Scientist: The target is phosphoribosylpyrophosphate synthetase from Chitinophagaceae.

Target sequence: MKTYDNLVDAINDLKASGYTTDFNLAFDQITCADTGICLLPSQFEIVAHHRFEGDTDPSNSSVLYVIESLDHTMKGILINAYGMYSDSLSDEMIGKLSVHER

Starting minibinder: ERRRREIERLIREIEGEIHQILFLARILEELIRSGASEDAIRTILSHLRGSIESLFEIIFRLRSQ

Predicted complex (target, then binder):
């Protein structure tokens, strides 16, 4: 299992490995601002995730998700605040993010 | 009542995006302080821009209520 000491090392390594798309989390999908493309939970796979502690407050920790679209056209990363509130995500998205620690 | 619940859900989505925007700004400060690579900084900026665009979309939906 690949691990990283910090967020910068993860970003650099993943970008160099071809995970160049920057995804954002939305209520029921992930989005790519550069292309306007949206992926539903059924359209992407979380292939890894990494947690990093916040500098001054553990509650400001981050999670980086490594993502591949199922049609094999997009590879990228989603960086999110650890503990993102379930109230802002659909049940399907919560399930996707919670069970794909592989 | 249904309309009220939809407005409440959209407000929670806005709060989530604001939290994410503030988080990304803090990460950016840490990257700058630590002398992070240009690629790392540009990545955080890309995510920040995306969160702001998402916030605009949510506010548009709220105004349509």
């Amino acid at each position: 299992m690949k691990t990283y000491d910090n967020l910068v090392d993860a970003i650099n390594d993943l970008k160099a490995s071809g995970y160049t798309t920057d995804f954002n989390l939305a209520f029921d999908q992930i989005t790519c601002a550069d292309t306007g493309i949206c992926l539903l939970p059924s359209q992407f796979e979380i292939v890894a995730h990494h947690r990093f502690e916040g500098d001054t407050d553990p509650s400001n920790s981050s999670v980086l998700y490594v993502i591949e679209s199922l049609d094999h056209t997009m590879k990228g990363i989603l960086i999110n605040a650890y503990g993102m509130y379930s109230d802002s995500l659909s049940d399907e998205m919560i399930g996707k993010l919670s069970v794909h620690e592989r | 009542e249904r309309r009220r619940r939809e407005i409440e859900r959209l407000i929670r989505e806005i709060e989530g995006e604001i939290h994410q925007i503030l988080f990304l700004a803090r990460i950016l400060e840490e990257l700058i302080r630590s002398g992070a690579s240009e690629d790392a900084i540009r990545t955080i900026l890309s995510h920040l821009r995306g969160s702001i665009e998402s916030l605009f979309e949510i506010i548009f939906r709220l105004r349509s209520q």

All structures and outcomes here are computed predictions, with no experimental confirmation.

What does Glu30Met do, in the binder's first helix?

Colleague: It is predicted to be deleterious. Glu30 lies against the target's Asp55, so removing its negative charge might seem helpful, but methionine finds no stable partner. The lost contact may outweigh any relief from repulsion. The starting design remains the template, the best so far, on which each new trial builds.

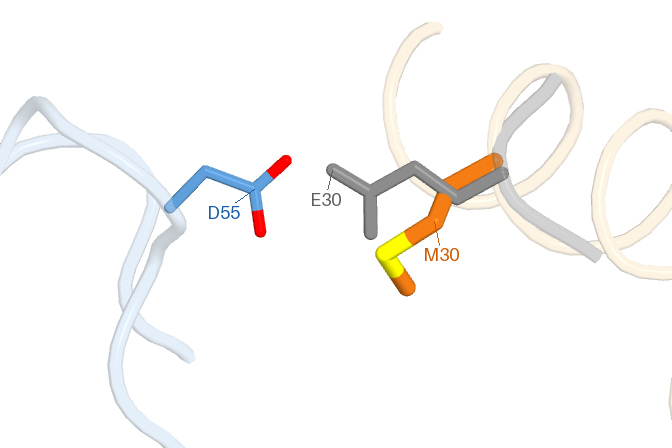
Glu30Met beside target Asp55, with the old side chain gray, the new one orange and target residues blue. Only one of the repeated predictions is pictured each time, with dashes for its possible hydrogen bonds; only those that persist from model to model count as bonds in the text.

Scientist: What about His47Tyr, in the second helix?

Colleague: The modelled interface deteriorates sharply. His47 nestles against the target's Asp22, Ile77, Leu78 and Ile79, hydrogen-bonding to Asp22 and the target's Phe23 backbone, while its own backbone bonds to Asn24. With tyrosine, the binder cannot be placed reliably. The larger ring may simply not fit.

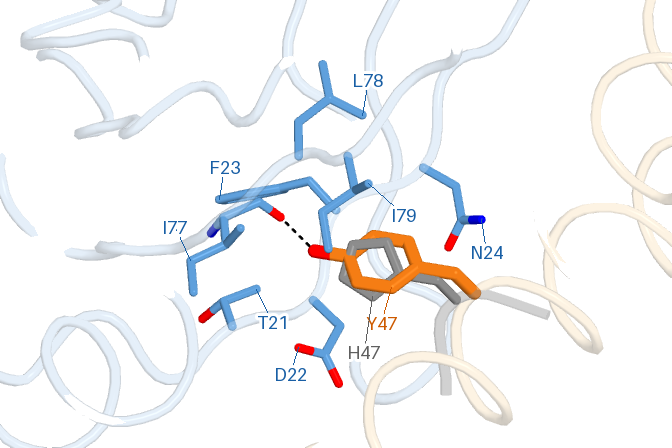
His47Tyr among target Asp22, Phe23, Asn24, Ile77, Leu78 and Ile79.

Scientist: And Gln20Met, midway along the first helix?

Colleague: That design is less likely to bind, by the model. The glutamine hydrogen-bonds to the target's Asn80 and the backbone of Ile79 and Ala81. Methionine rests against Asn80 and Tyr85 but has no amide to make those bonds, which probably explains the loss.

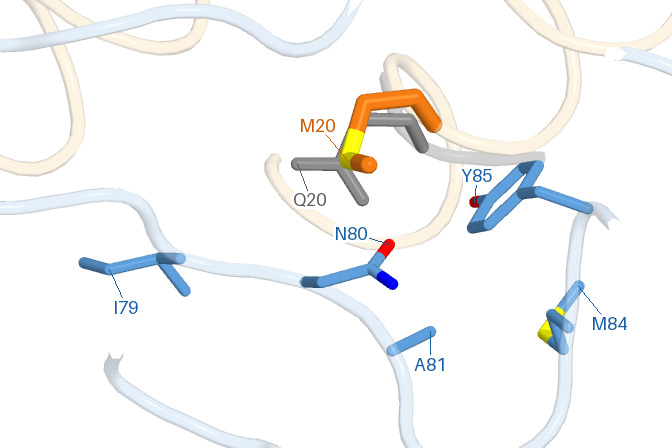
Gln20Met with target Ile79, Asn80, Ala81, Met84 and Tyr85.

Scientist: How does Ser46Asn/Ser54Ile fare, both in the second helix?

Colleague: The modelled interface improves, and this becomes the template. Asn46 keeps serine's contact and hydrogen bond with the target's Asp22. Ser54 has no consistent partner, whereas isoleucine reaches the target's Asn24 and Ala26. Burying that extra nonpolar surface is a plausible reason, but neither swap is tested alone.

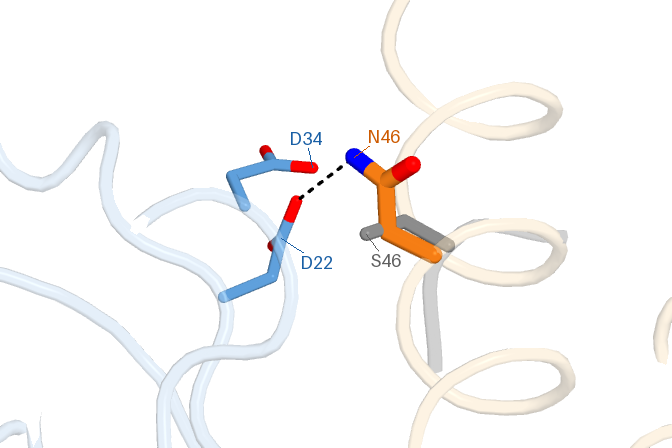
Ser46Asn beside target Asp22 and Asp34.

Scientist: What happens with Glu13Ser, in the first helix?

Colleague: It is computed to be unfavorable. Glu13 lies against the target's Phe27 and Ser88, while serine only grazes Ser86, Asp87 and Ser88, perhaps for lack of reach. The binder's Glu57, Ile58 and Arg61 pick up Phe27, apparently without compensating, and its His47 loses the target's Leu78.

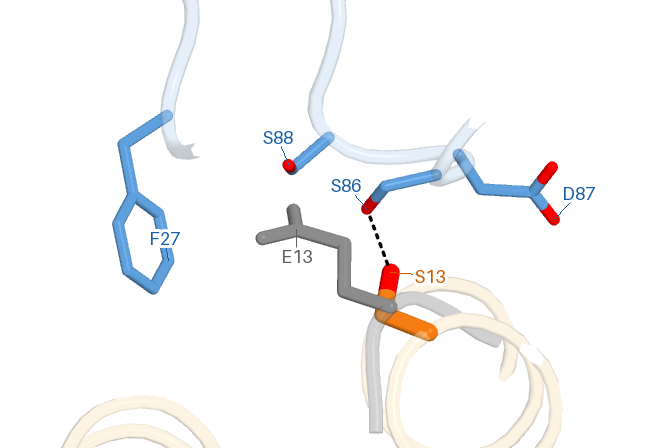
Glu13Ser with target Phe27, Ser86, Asp87 and Ser88.

Scientist: And Arg12Leu/Phe23Ile, along the same helix?

Colleague: The pair is predicted to be deleterious. Leu12 still touches the target's Asp87 but cannot form arginine's salt bridge. The binder's Phe23 covers the target's Ser62, Asn80 and Ala81, whereas isoleucine meets Asn60 and Ala81. Binder Glu30 gains a hydrogen bond to Asn60, but Gln20 loses its bond to Asn80. Either swap could be responsible.

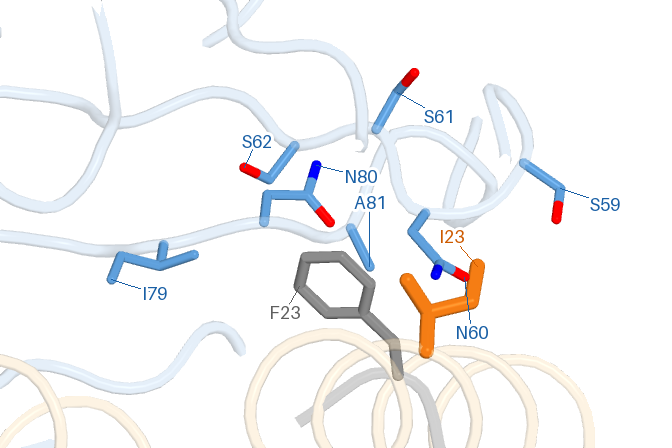
Phe23Ile near target Asn60, Ser62, Asn80 and Ala81.

Scientist: What does Leu24Tyr do, also in the first helix?

Colleague: It is predicted to be neutral, so the template stays. Leucine only brushes the target's Ile79, while tyrosine settles against it and hydrogen-bonds to its backbone. However, the binder's Gln20 loses its own bond to that backbone, so the new interaction may merely replace an old one.

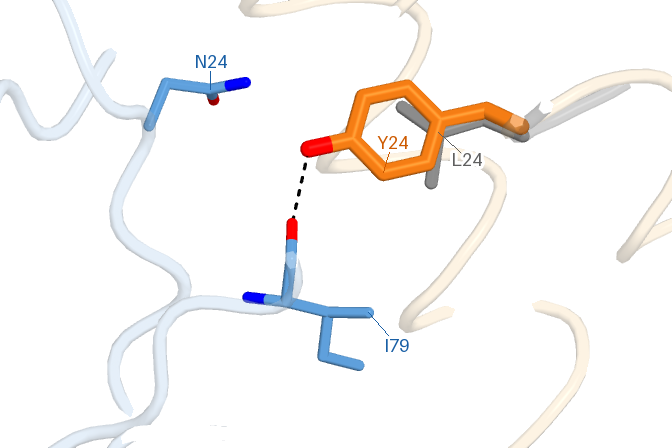
Leu24Tyr beside target Asn24 and Ile79.

Scientist: Gln20Asn keeps the amide on a shorter side chain. How does that go?

Colleague: The modelled interface deteriorates. Asparagine scarcely reaches the target's Asn80 and Ala81, and glutamine's hydrogen bonds disappear. The binder's Ser51 also loses its bond to the target's Asn24. Taken with methionine, this suggests that the site needs both the amide and the length to deliver it.

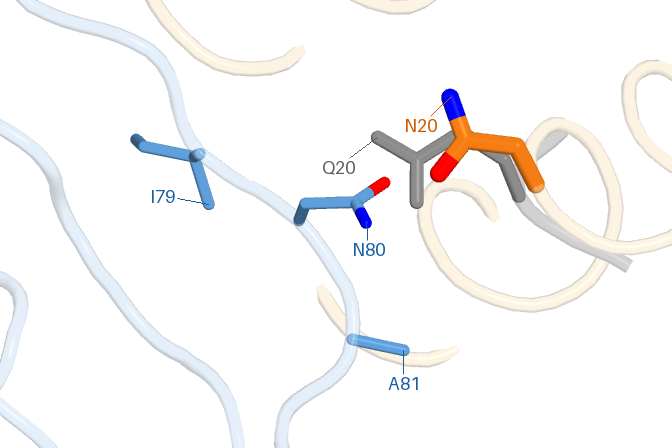
Gln20Asn with target Ile79, Asn80 and Ala81.

Scientist: What about Phe23Lys/Arg26Pro, about a turn apart in the first helix?

Colleague: By the model, this design is less likely to bind. Lys23 hydrogen-bonds to the target's Asn60 and touches Ala81, but gives up the ring's contacts with Ser62 and Asn80. Pro26 loses arginine's bond to Asn60 and, lacking a backbone NH, may disturb the helix. Binder Gln20 also loses its bond to Asn80. The two swaps' effects cannot be separated.

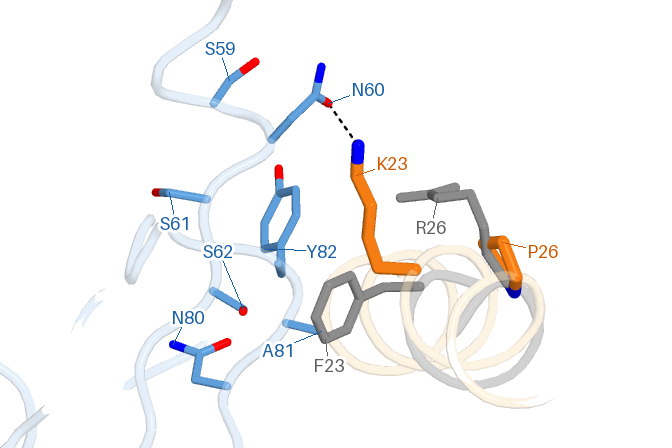
Phe23Lys/Arg26Pro near target Asn60, Ser62, Asn80, Ala81 and Tyr82.

Scientist: And Arg26Lys on its own?

Colleague: The modelled interface is essentially as good, and the template keeps arginine. Lysine retains the positive charge and touches the target's Asn60 without arginine's hydrogen bond, which suggests that this bond contributes little.

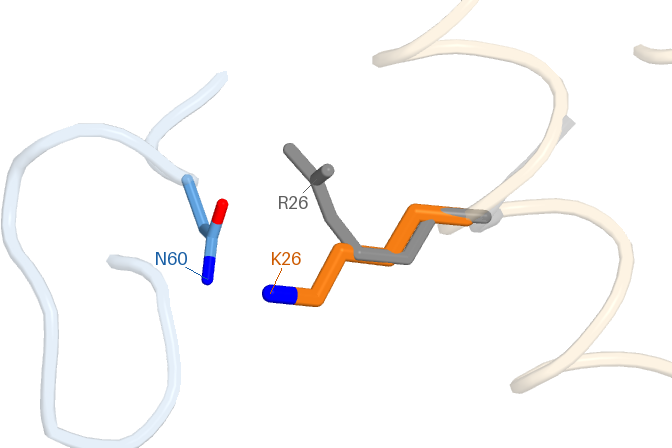
Arg26Lys beside target Asn60.

Scientist: Back in the second helix, what does Asn46Phe do?

Colleague: It is computed to be strongly unfavorable. Phenylalanine still touches the target's Asp22 but cannot supply the hydrogen bond that both serine and asparagine make. Covering a carboxylate with a bulky nonpolar ring, with no polar partner in return, is probably costly.

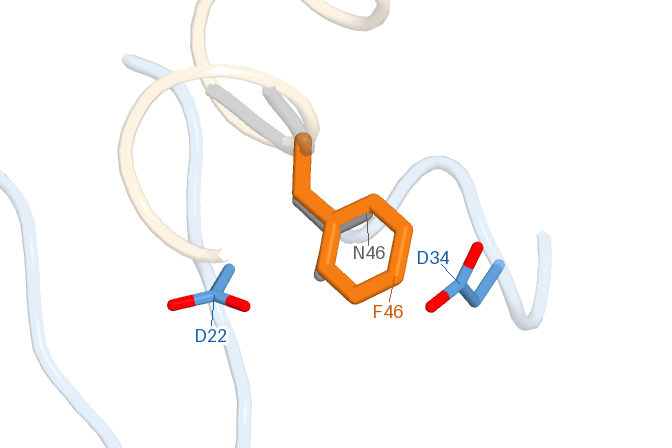
Asn46Phe with target Asp22 and Asp34.

Scientist: How does Glu13Gln/Gln20Lys turn out?

Colleague: It is predicted to be deleterious. Gln13 only skims the target's Phe27 and Ser88, where glutamate sits more closely, so length alone seems insufficient there. Lys20 makes only glancing contacts and none of glutamine's hydrogen bonds, and binder Ser51 loses its bond to the target's Asn24. Both positions lose contact, so neither takes sole blame.

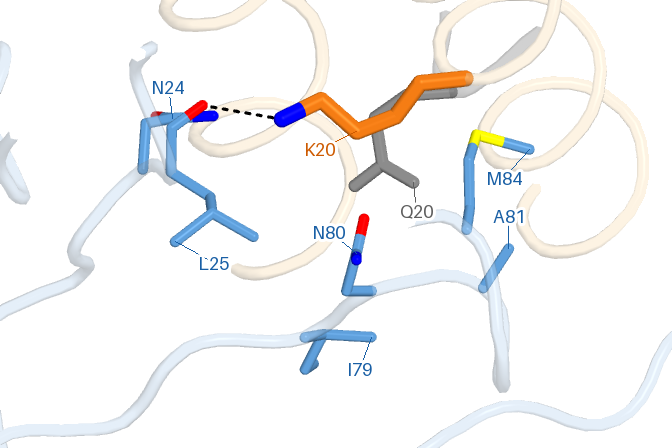
Gln20Lys among target Asn24, Leu25, Ile79, Asn80, Ala81 and Met84.

Scientist: What about Phe23Asn/Thr43Val, with a swap in each helix?

Colleague: The design is about as likely to bind, by the model, and is not carried forward. Asn23 loses the target's Ser62 and Asn80 but hydrogen-bonds to the Ala81 backbone. Val43 keeps threonine's contacts with the target's Ile11 and Lys15 and adds Asp22. Binder Gln20 trades its bond to Asn80 for one to the target's Tyr82 backbone. Gains and losses may cancel.

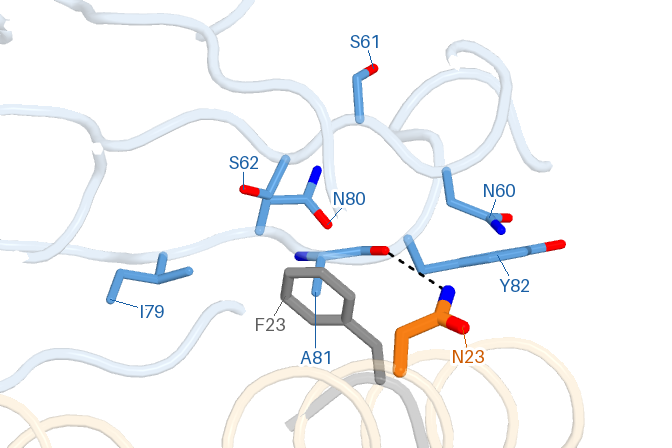
Phe23Asn near target Asn60, Ser62, Asn80, Ala81 and Tyr82.

Scientist: And His47Ile?

Colleague: It is predicted to be neutral, and histidine stays. Isoleucine keeps contact with the target's Asp22 and Ile79, and its backbone still bonds to Asn24, but histidine's other interactions go. Binder Asn46 gains a hydrogen bond to the target's Asp34, which may compensate. Set beside tyrosine, this suggests that fit matters more here than side-chain hydrogen bonds.

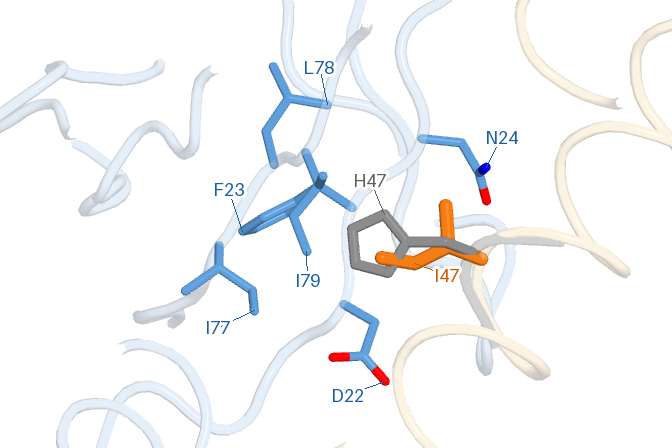
His47Ile among target Asp22, Phe23, Asn24, Ile77, Leu78 and Ile79.

Scientist: What does Phe23Val do alone?

Colleague: The modelled interface deteriorates. Valine keeps the target's Ala81 but loses Ser62 and Asn80, and the binder's Gln20 again loses its bond to Asn80. A small nonpolar side chain seems to offer neither the ring's coverage nor the backbone hydrogen bond that asparagine makes.

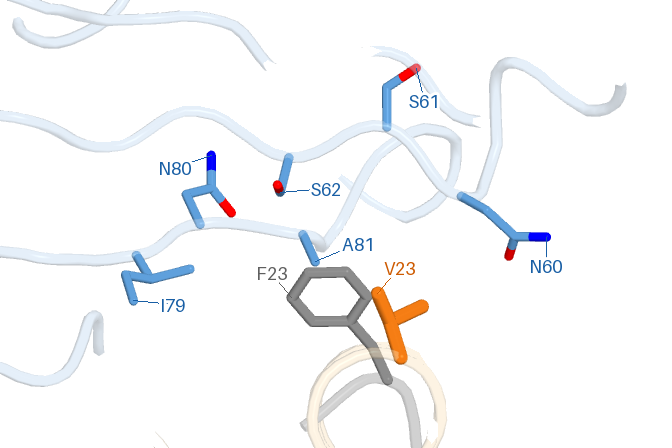
Phe23Val with target Asn60, Ser62, Asn80 and Ala81.

Scientist: What about Asp39Glu, near the start of the second helix?

Colleague: It is predicted to be beneficial and joins the template. Aspartate only grazes the target's Ile11 and Asn12, whereas glutamate, one methylene longer, lies against Lys15. Their charges are complementary, but no salt bridge appears, so added reach may be the explanation.

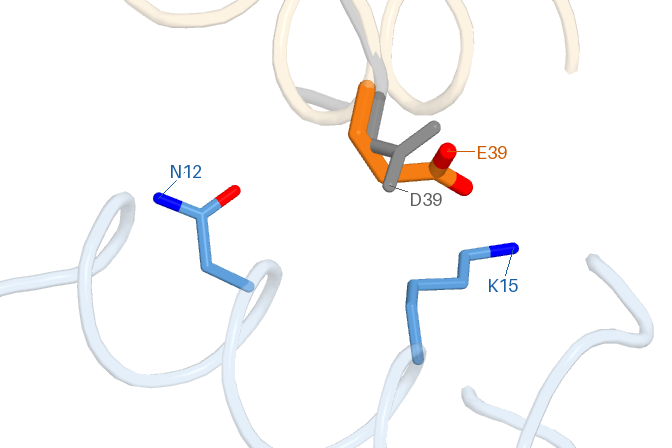
Asp39Glu beside target Asn12 and Lys15.

Scientist: And Ile27Ala/Arg61Glu, in the first and second helices respectively?

Colleague: That design is far less likely to bind, by the model, and the contacts do not explain it. Ile27 merely brushes the target's Leu7, alanine has no steady partner, and neither does either residue at binder position 61. Altered packing within the binder or the charge reversal might matter, but that is conjecture.

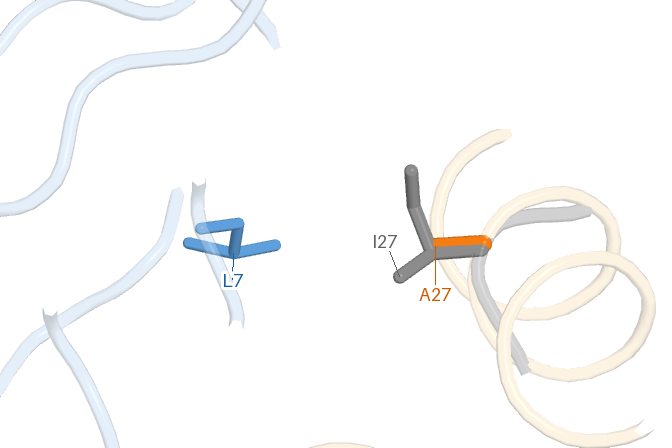
Ile27Ala near target Leu7.

Scientist: What does Glu8Arg do, early in the first helix?

Colleague: It is computed to make little difference, so the template stands. Neither side chain engages the target, which probably explains why reversing this charge is tolerated.

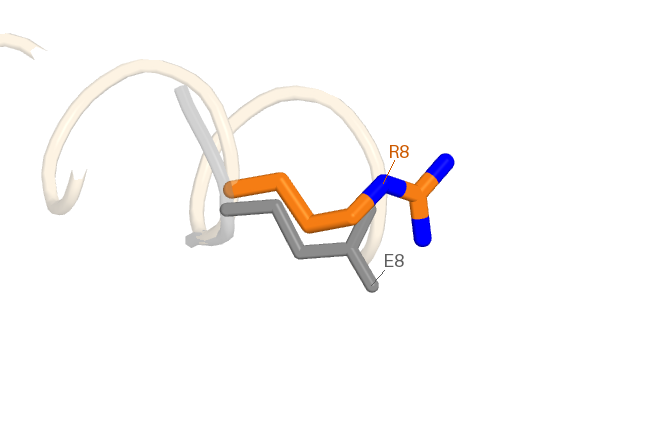
Glu8Arg, with no target residue close enough to be drawn.

Scientist: And Glu39Gln?

Colleague: It is predicted to be neutral, and glutamate stays. Glutamine rests against the target's Lys15 just as glutamate does, and the binder's His19 gains contact with the target's Met84. An uncharged side chain of similar length doing as well supports reach over charge at this position.

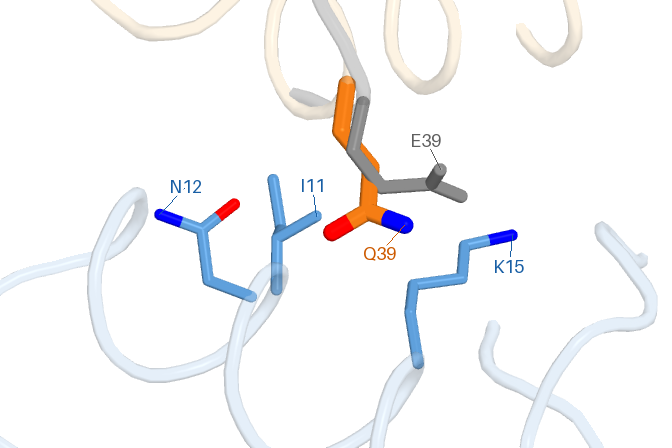
Glu39Gln with target Ile11, Asn12 and Lys15.

Scientist: Which design is best overall?

Colleague: The one carrying Asp39Glu/Ser46Asn/Ser54Ile. By the model, it is far more likely to bind than the starting design, and its interface is predicted with confidence.

Final sequence: ERRRREIERLIREIEGEIHQILFLARILEELIRSGASEEAIRTILNHLRGSIEILFEIIFRLRSQ

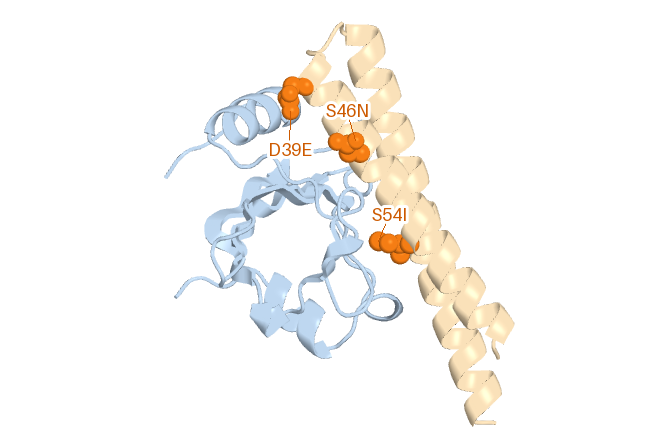
The whole final complex, with the target pale blue, the binder pale orange and the side chains of Asp39Glu/Ser46Asn/Ser54Ile as orange spheres.

Scientist: So what does this target want from a binder?

Colleague: On the binder's first helix, the predictions favor glutamine at 20, placing an amide against the target's strand from Ile79 to Ala81, and glutamate at 13 beside the target's Phe27. They favor a broad ring at binder position 23, although asparagine is tolerated alongside Thr43Val.

On the second helix, they favor glutamate or glutamine at 39 to reach the target's Lys15, and a small hydrogen-bond donor at 46 facing the target's Asp22. Position 47 takes a medium-sized residue, histidine or isoleucine. Isoleucine at 54, beside the target's Asn24, is favored in combination with Asn46.

The predictions argue most strongly against phenylalanine at 46, tyrosine at 47 and Ile27Ala/Arg61Glu. They also disfavor removing or shortening the amide side chain at 20, serine at 13, valine at 23 and methionine at 30.